# Tuning a minibinder for acyl carrier protein

The target is an acyl carrier protein from Alphaproteobacteria.

Target sequence: MANLEATPATSSPNFPAAELASILREHLIKVVRARFRRKGLPLPTSDDEVVVMVVELDSMTVVELLSNLDDLVPFKVTESVVKAGGYDTISAAVEHVVGRLAAKWAKHHSGVTV

Starting binder: DEEEEEEEEEEEDEDIDEEQLLAKAKKFLKNIPKEFKREFKKDIEHFEEMAEEVERLIKNKKMSKRQMRKFRRLLRYLMRLYRRWLRRRRRQ

This is the structural model for those sequences.
Amino acid sequence: MANLEATPATSSPNFPAAELASILREHLIKVVRARFRRKGLPLPTSDDEVVVMVVELDSMTVVELLSNLDDLVPFKVTESVVKAGGYDTISAAVEHVVGRLAAKWAKHHSGVTV
Amino acid sequence: DEEEEEEEEEEEDEDIDEEQLLAKAKKFLKNIPKEFKREFKKDIEHFEEMAEEVERLIKNKKMSKRQMRKFRRLLRYLMRLYRRWLRRRRRQ
């Protein structure tokens, strides 16, 4: 029983992590495929391979897609969840944004406000 | 480092309509320094293209609340980048 286990304190029940990740991932794949097609650059047919490719996502691209997440959480999804400077891969962007949303979800449901 | 300690934006800009939001965006773009535009060229170009699209949507009366929210987020993000750039410049 290590006292280093903080899992119950950092995860909240019912947080829709998989759905948030799936939606953001799906939209980012579409954007990256459209971008590469416009430039005549090849991409793997497999989405699983695309999400781990280094594609250099600018942060505004990720901010633009946050509106697709608004209906899944009971708080406002703000642009502060996106890393300045962007992300190397779709996988990194999804992991980071969902992680920031998980933290906000925990605060929203734990009553940290007062 | 803990720059990402987000500051709980209290975006209360909900009262402005789409034309006022576009005007705010254009005023911001007009007032930022060329050095900032050069450093964040990709983000600025992305935002400028979005502003042009928003202008077309407004003129054609096709601007939705979802598109409004998206554009508002982009402007807030750009303004945040500018505030961080100003702080960095003062430290140098």

All structures and binding effects here are computed predictions, not laboratory measurements.

## Round 1: R69K+R84Q

What do the binder substitutions R69K+R84Q do to predicted affinity? They raise it. On helix 4, lysine keeps arginine's salt bridge to target D70, while position 84 goes from no steady contact to grazing target A84. These small changes don't explain the gain, but both carry forward.

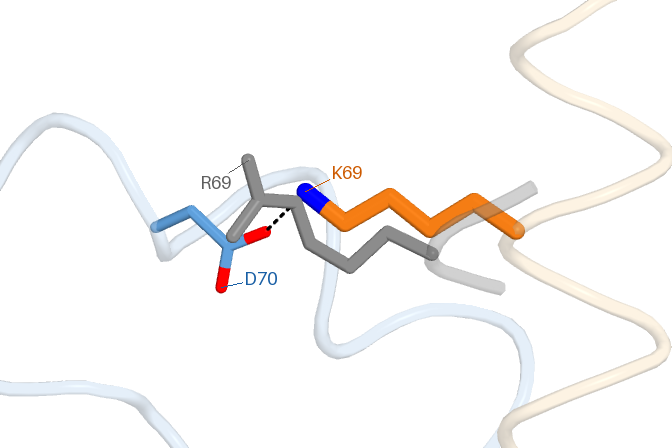
R69K beside target D70, with the old side chain gray, the new one orange and the target blue. The close-ups each come from a single predicted structure, whose polar contacts are dashed; the text goes by what most predictions agree on, which may be fewer bonds.

## Round 2: E5Y+F47E

Does E5Y+F47E make a better or a worse binder? A far worse one, the prediction says. F47 on helix 3 rests against target M60, which glutamate hardly reaches, and binder H46 loses its hydrogen bond to target D58. Loop position 5 gives up a faint contact with target S80. Placing a charge beside greasy methionine is the likelier problem.

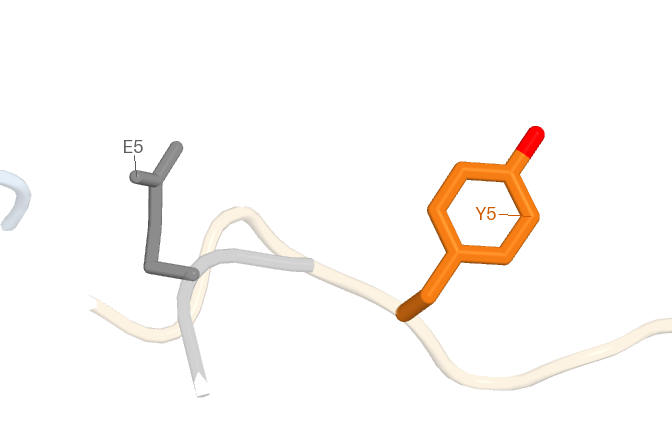
E5Y, with the old binder laid onto the new pose.

## Round 3: M50R+Y77H

Is binding predicted to improve with M50R+Y77H? Yes, and this becomes the best design so far. On helix 3, arginine turns simple packing against target E64 into a salt bridge. On helix 4, histidine preserves tyrosine's hydrogen bond to target S59 and its fit against S59, M60, V63 and E79. Binder K70 and R73 also gain contact with target S67 and V63, respectively. Either substitution could be responsible.

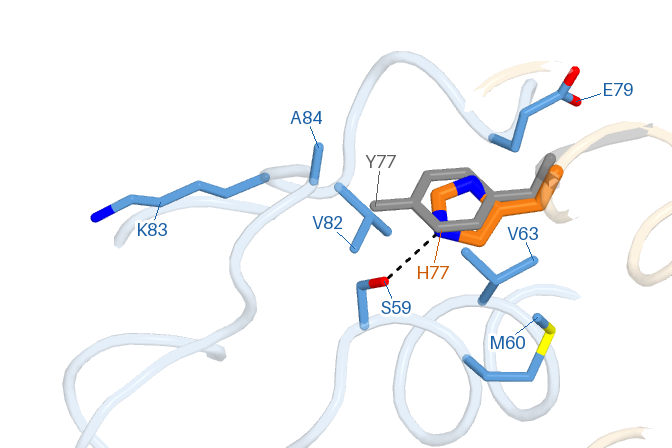
Y77H among target S59, M60, V63 and E79.

## Round 4: E9L+D43E

What happens to predicted affinity with E9L+D43E? It holds steady, so neither is kept. Loop position 9 lets go of target K76 and T78. On helix 3, the longer acid still hydrogen-bonds to target S59, though no longer to the M60 backbone, and now lies against D58.

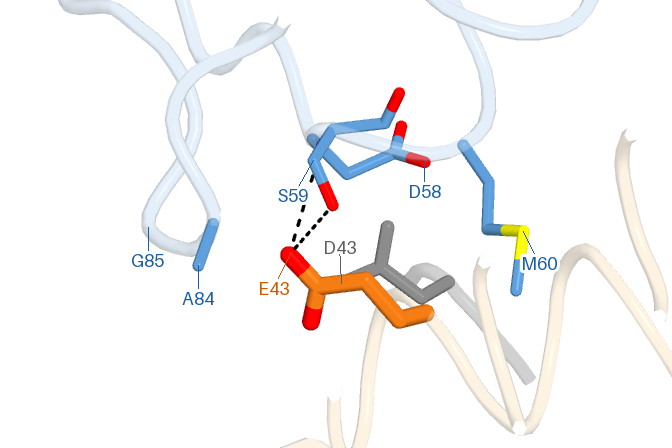
D43E near target D58, S59 and M60.

## Round 5: E10I+R50W+R73Y+R76E

How does E10I+R50W+R73Y+R76E rate for binding? Very harmful, by prediction. Binder positions 50 and 73 trade salt bridges to target E64 and D70 for hydrogen bonds, and position 76 on helix 4 loses its bridge to target E79. The loop's new I10 only skims target K76 and T78, while binder D43 and F47 lose contacts. Stripping positive charge from opposite an acidic surface probably hurts.

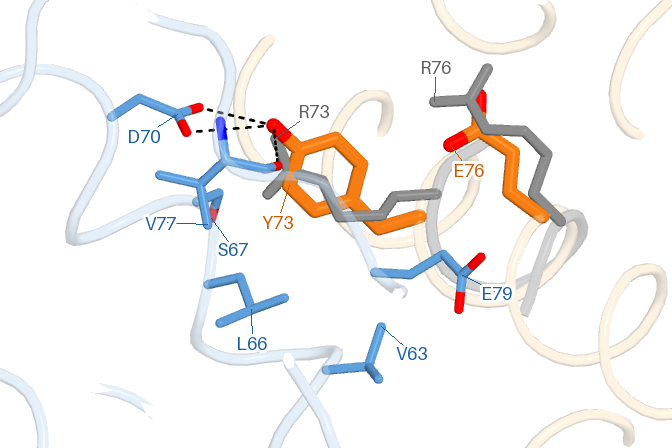
R73Y+R76E with target L66, D70, V77 and E79.

## Round 6: H77R+L78V

Does H77R+L78V make the modelled complex less stable? Yes, much less. Arginine adds a salt bridge to target E79 and hydrogen bonds to the E79 and V82 backbones, but loses histidine's bond to target S59. The smaller valine still meets target M60. New contacts are no guarantee of improvement: the lost bond or the reduced bulk may matter more.

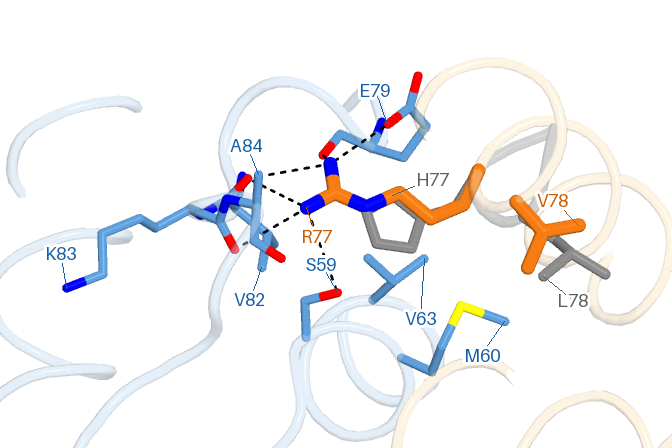
H77R+L78V with target S59, M60, E79 and V82.

## Round 7: E5L+D43E+R50K+R73K

What does E5L+D43E+R50K+R73K do to computed affinity? It reduces it. Binder K50 keeps the bridge to target E64, but K73 on helix 4 loses target D70 and L66. Binder E43 retains only its hydrogen bond to the target S59 backbone, and position 5 loses a light touch on target K104. The thinner polar network may explain the drop.

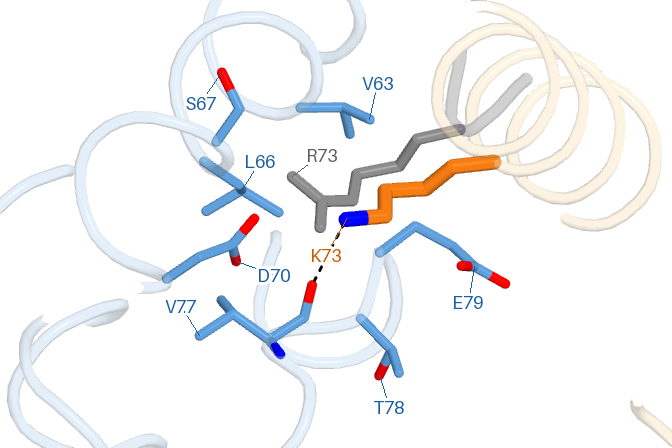
R73K near target V63, L66, D70 and V77.

## Round 8: R73M+R80Q

Is the binder better or worse with R73M+R80Q? It is predicted to be worse. Methionine stays against target V63, but leaves L66 and cannot reproduce arginine's bonds to target D70 and the V77 backbone. Farther along helix 4, R80 lies against target E79 and S80, whereas glutamine merely brushes E79. Both losses plausibly count.

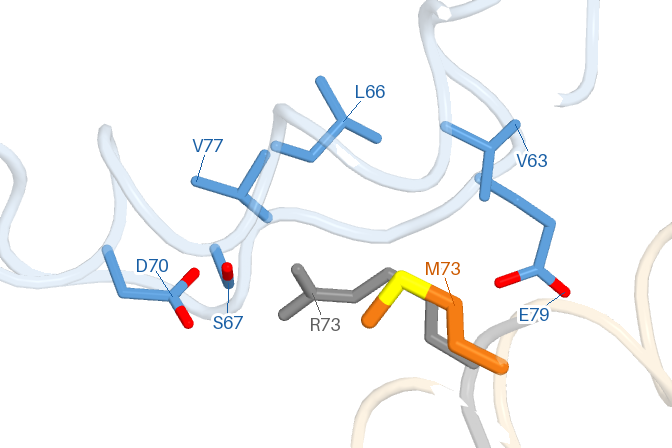
R73M near target V63, L66, D70 and V77.

## Round 9: E6Q+K42E+R50I+R76M

Should we expect better binding with E6Q+K42E+R50I+R76M? No, it is predicted to be worse. Binder positions 42 (on helix 3), 50 and 76 lose salt bridges to target E56, E64 and E79, while loop position 6 stays marginal. Binder D43 also loses its hydrogen bonds. A new bridge from binder K70 to target E64 apparently cannot compensate.

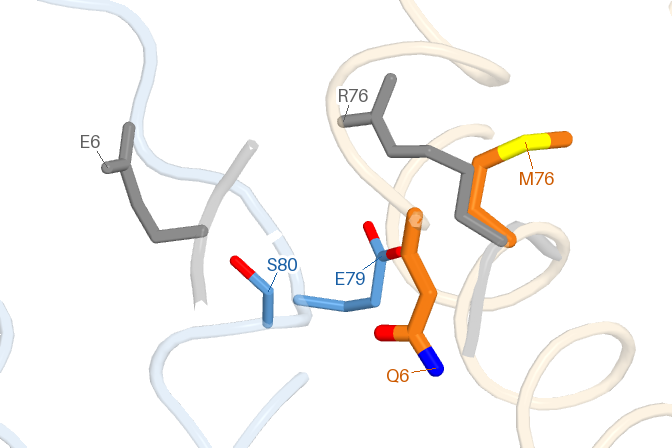
E6Q+R76M with target E79 and S80, the old binder laid onto the new pose.

## Round 10: R50H+L74H

What happens to modelled affinity with R50H+L74H? It falls sharply. Position 50 loses its bridge to target E64. On helix 4, H74 occupies leucine's place against target M60, V63 and E64, adding a hydrogen bond to the E64 backbone. The missing bridge or an awkward fit for the rigid ring could be the cause.

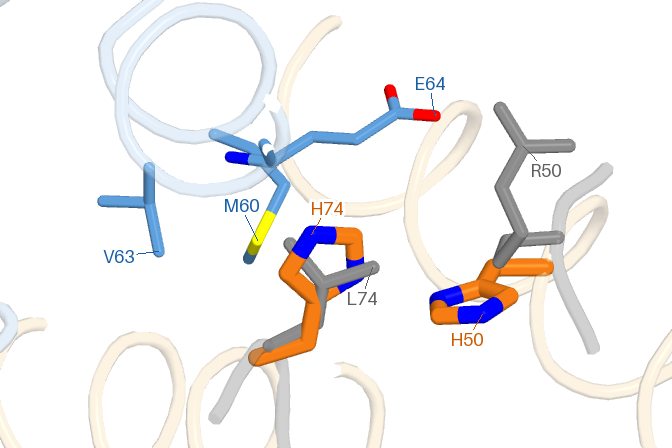
R50H+L74H with target M60, V63 and E64.

## Round 11: D43Q+R80L

How should we rate D43Q+R80L? As very harmful to predicted binding. Glutamine sits against target D58 and M60 without aspartate's hydrogen bonds to S59 and M60. Leucine lets go of target E79 and S80, and binder H46 loses its bond to target T61. Any relief from repulsion by target D58 seems outweighed.

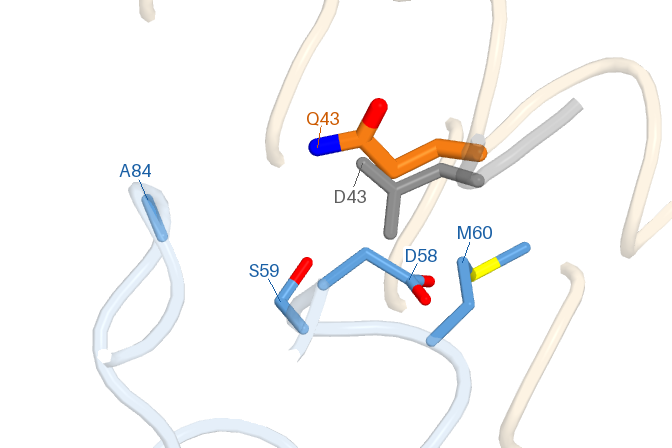
D43Q beside target D58, S59 and M60.

## Round 12: K70H+H77F

Does K70H+H77F destabilize the predicted association? Yes, it does. Phenylalanine covers histidine's patch and reaches target V82, but cannot hydrogen-bond to target S59, whose side chain also loses its bond with binder D43. On helix 4, position 70 loosens against target S67. Leaving that serine without these partners may be costly.

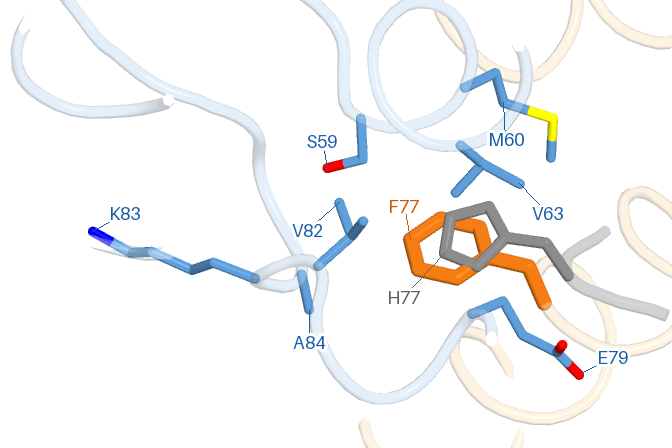
H77F among target S59, M60, V63 and V82.

## Round 13: A25G+K70V

What does A25G+K70V do to predicted affinity? It leaves it about the same, and the round 3 design stays. Position 25 on helix 1 has no steady target contact either way. Position 70 shifts from target S67 to E64, suggesting that its lysine is dispensable.

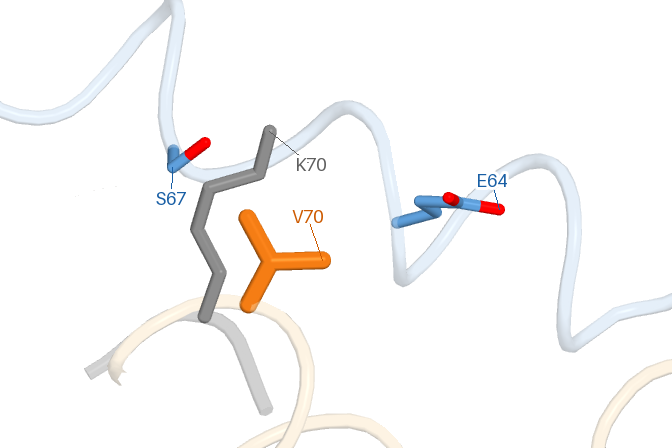
K70V near target E64 and S67.

## Round 14: R73K+R80Y

Does R73K+R80Y give a better or a worse binder? A far worse one, as modelled. This time lysine keeps all of arginine's contacts, including the bridge to target D70. Tyrosine abandons target E79 and S80 and only grazes A84. That points toward losing R80 as the problem, though the pair cannot be separated.

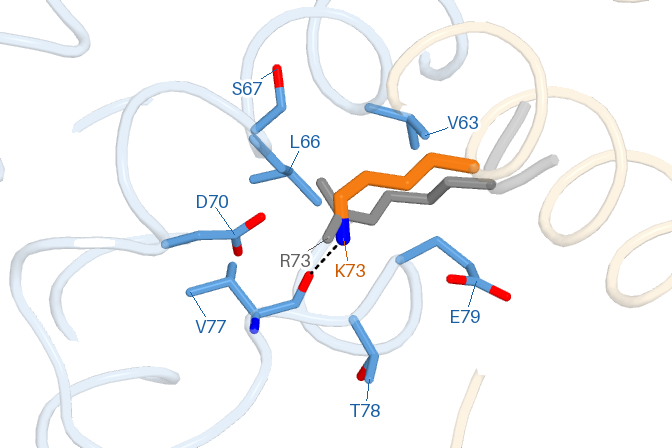
R73K beside target V63, L66, D70 and V77.

## Round 15: E18Y+R56E+L74Q+L81M

Is computed binding better with E18Y+R56E+L74Q+L81M? Yes, and all four join the best design so far. Glutamine keeps leucine's contact with target M60 and V63, gives up E64, and hydrogen-bonds to the M60 backbone. On helix 4, M81 meets target A84 as leucine does, while binder F40 newly settles against target A84 and G85. Binder D43 and H46 shed some contacts.

Positions 18 and 56, on helices 1 and 3, remain off the interface. Glutamine's flexible mix of packing and hydrogen bonding is a plausible contributor, but it is never tested alone.

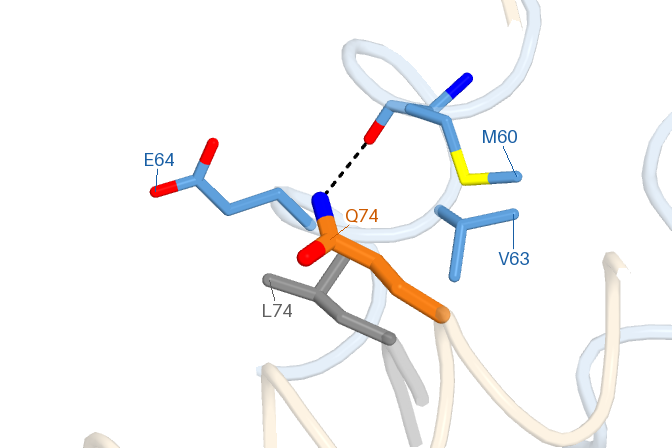
L74Q with target M60, V63 and E64.

## Round 16: E3D+E6L

What happens to expected affinity with E3D+E6L? It holds steady, and neither is kept. These loop positions make no lasting target contact before or after.

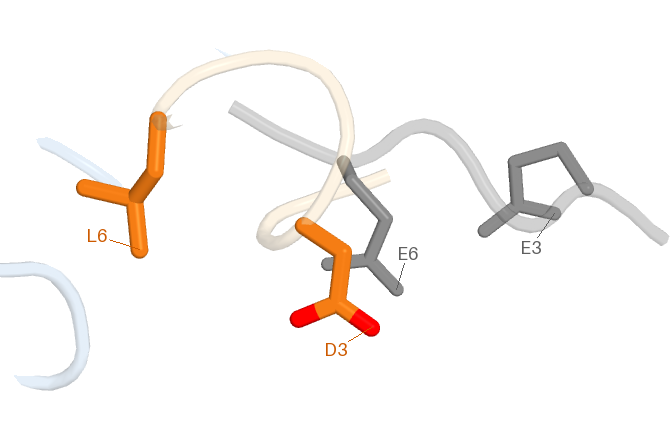
E3D+E6L, with the old binder laid onto the new pose.

## What this target wants

The overall best comes from round 15 and is predicted to bind far better than the start. It carries E18Y+M50R+R56E+R69K+L74Q+Y77H+L81M+R84Q.

Final binder: DEEEEEEEEEEEDEDIDYEQLLAKAKKFLKNIPKEFKREFKKDIEHFEERAEEVEELIKNKKMSKRQMKKFRRQLRHLMRMYRQWLRRRRRQ

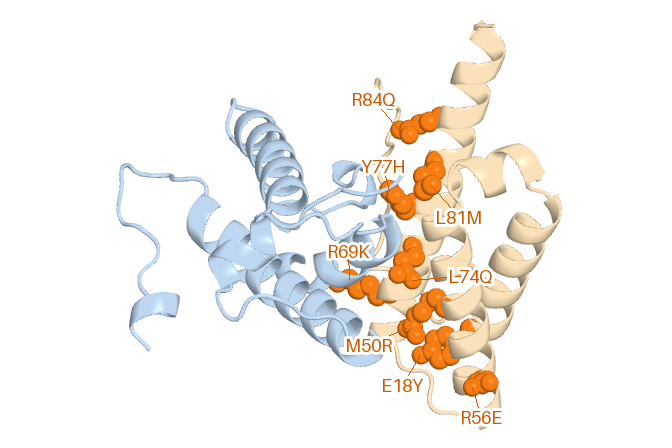
The final complex, with the target pale blue, the binder pale orange and substituted side chains as orange spheres.

The predictions favor covering target M60 and V63 while satisfying nearby polar groups. On the binder, that means hydrophobic F47 and L78 beside side chains that both pack and hydrogen-bond: H46, Q74 and H77. Binder D43 bonds to target S59, with glutamate tolerated in one setting, and binder F40 and M81 cover target A84.

Around this patch, they favor positive side chains: binder K42 for target E56, R73 for target D70, and R76 and R80 for target E79 and S80. Binder R50 is retained too, although its bridge to target E64 is not among the final contacts.

Because substitutions come in groups, individual roles remain inferences. Still, the predictions argue against a charge at binder position 47, against losing hydrogen bonds to target S59, and against replacing those interface arginines. Changes in the binder's acidic N-terminal loop show no sign of helping.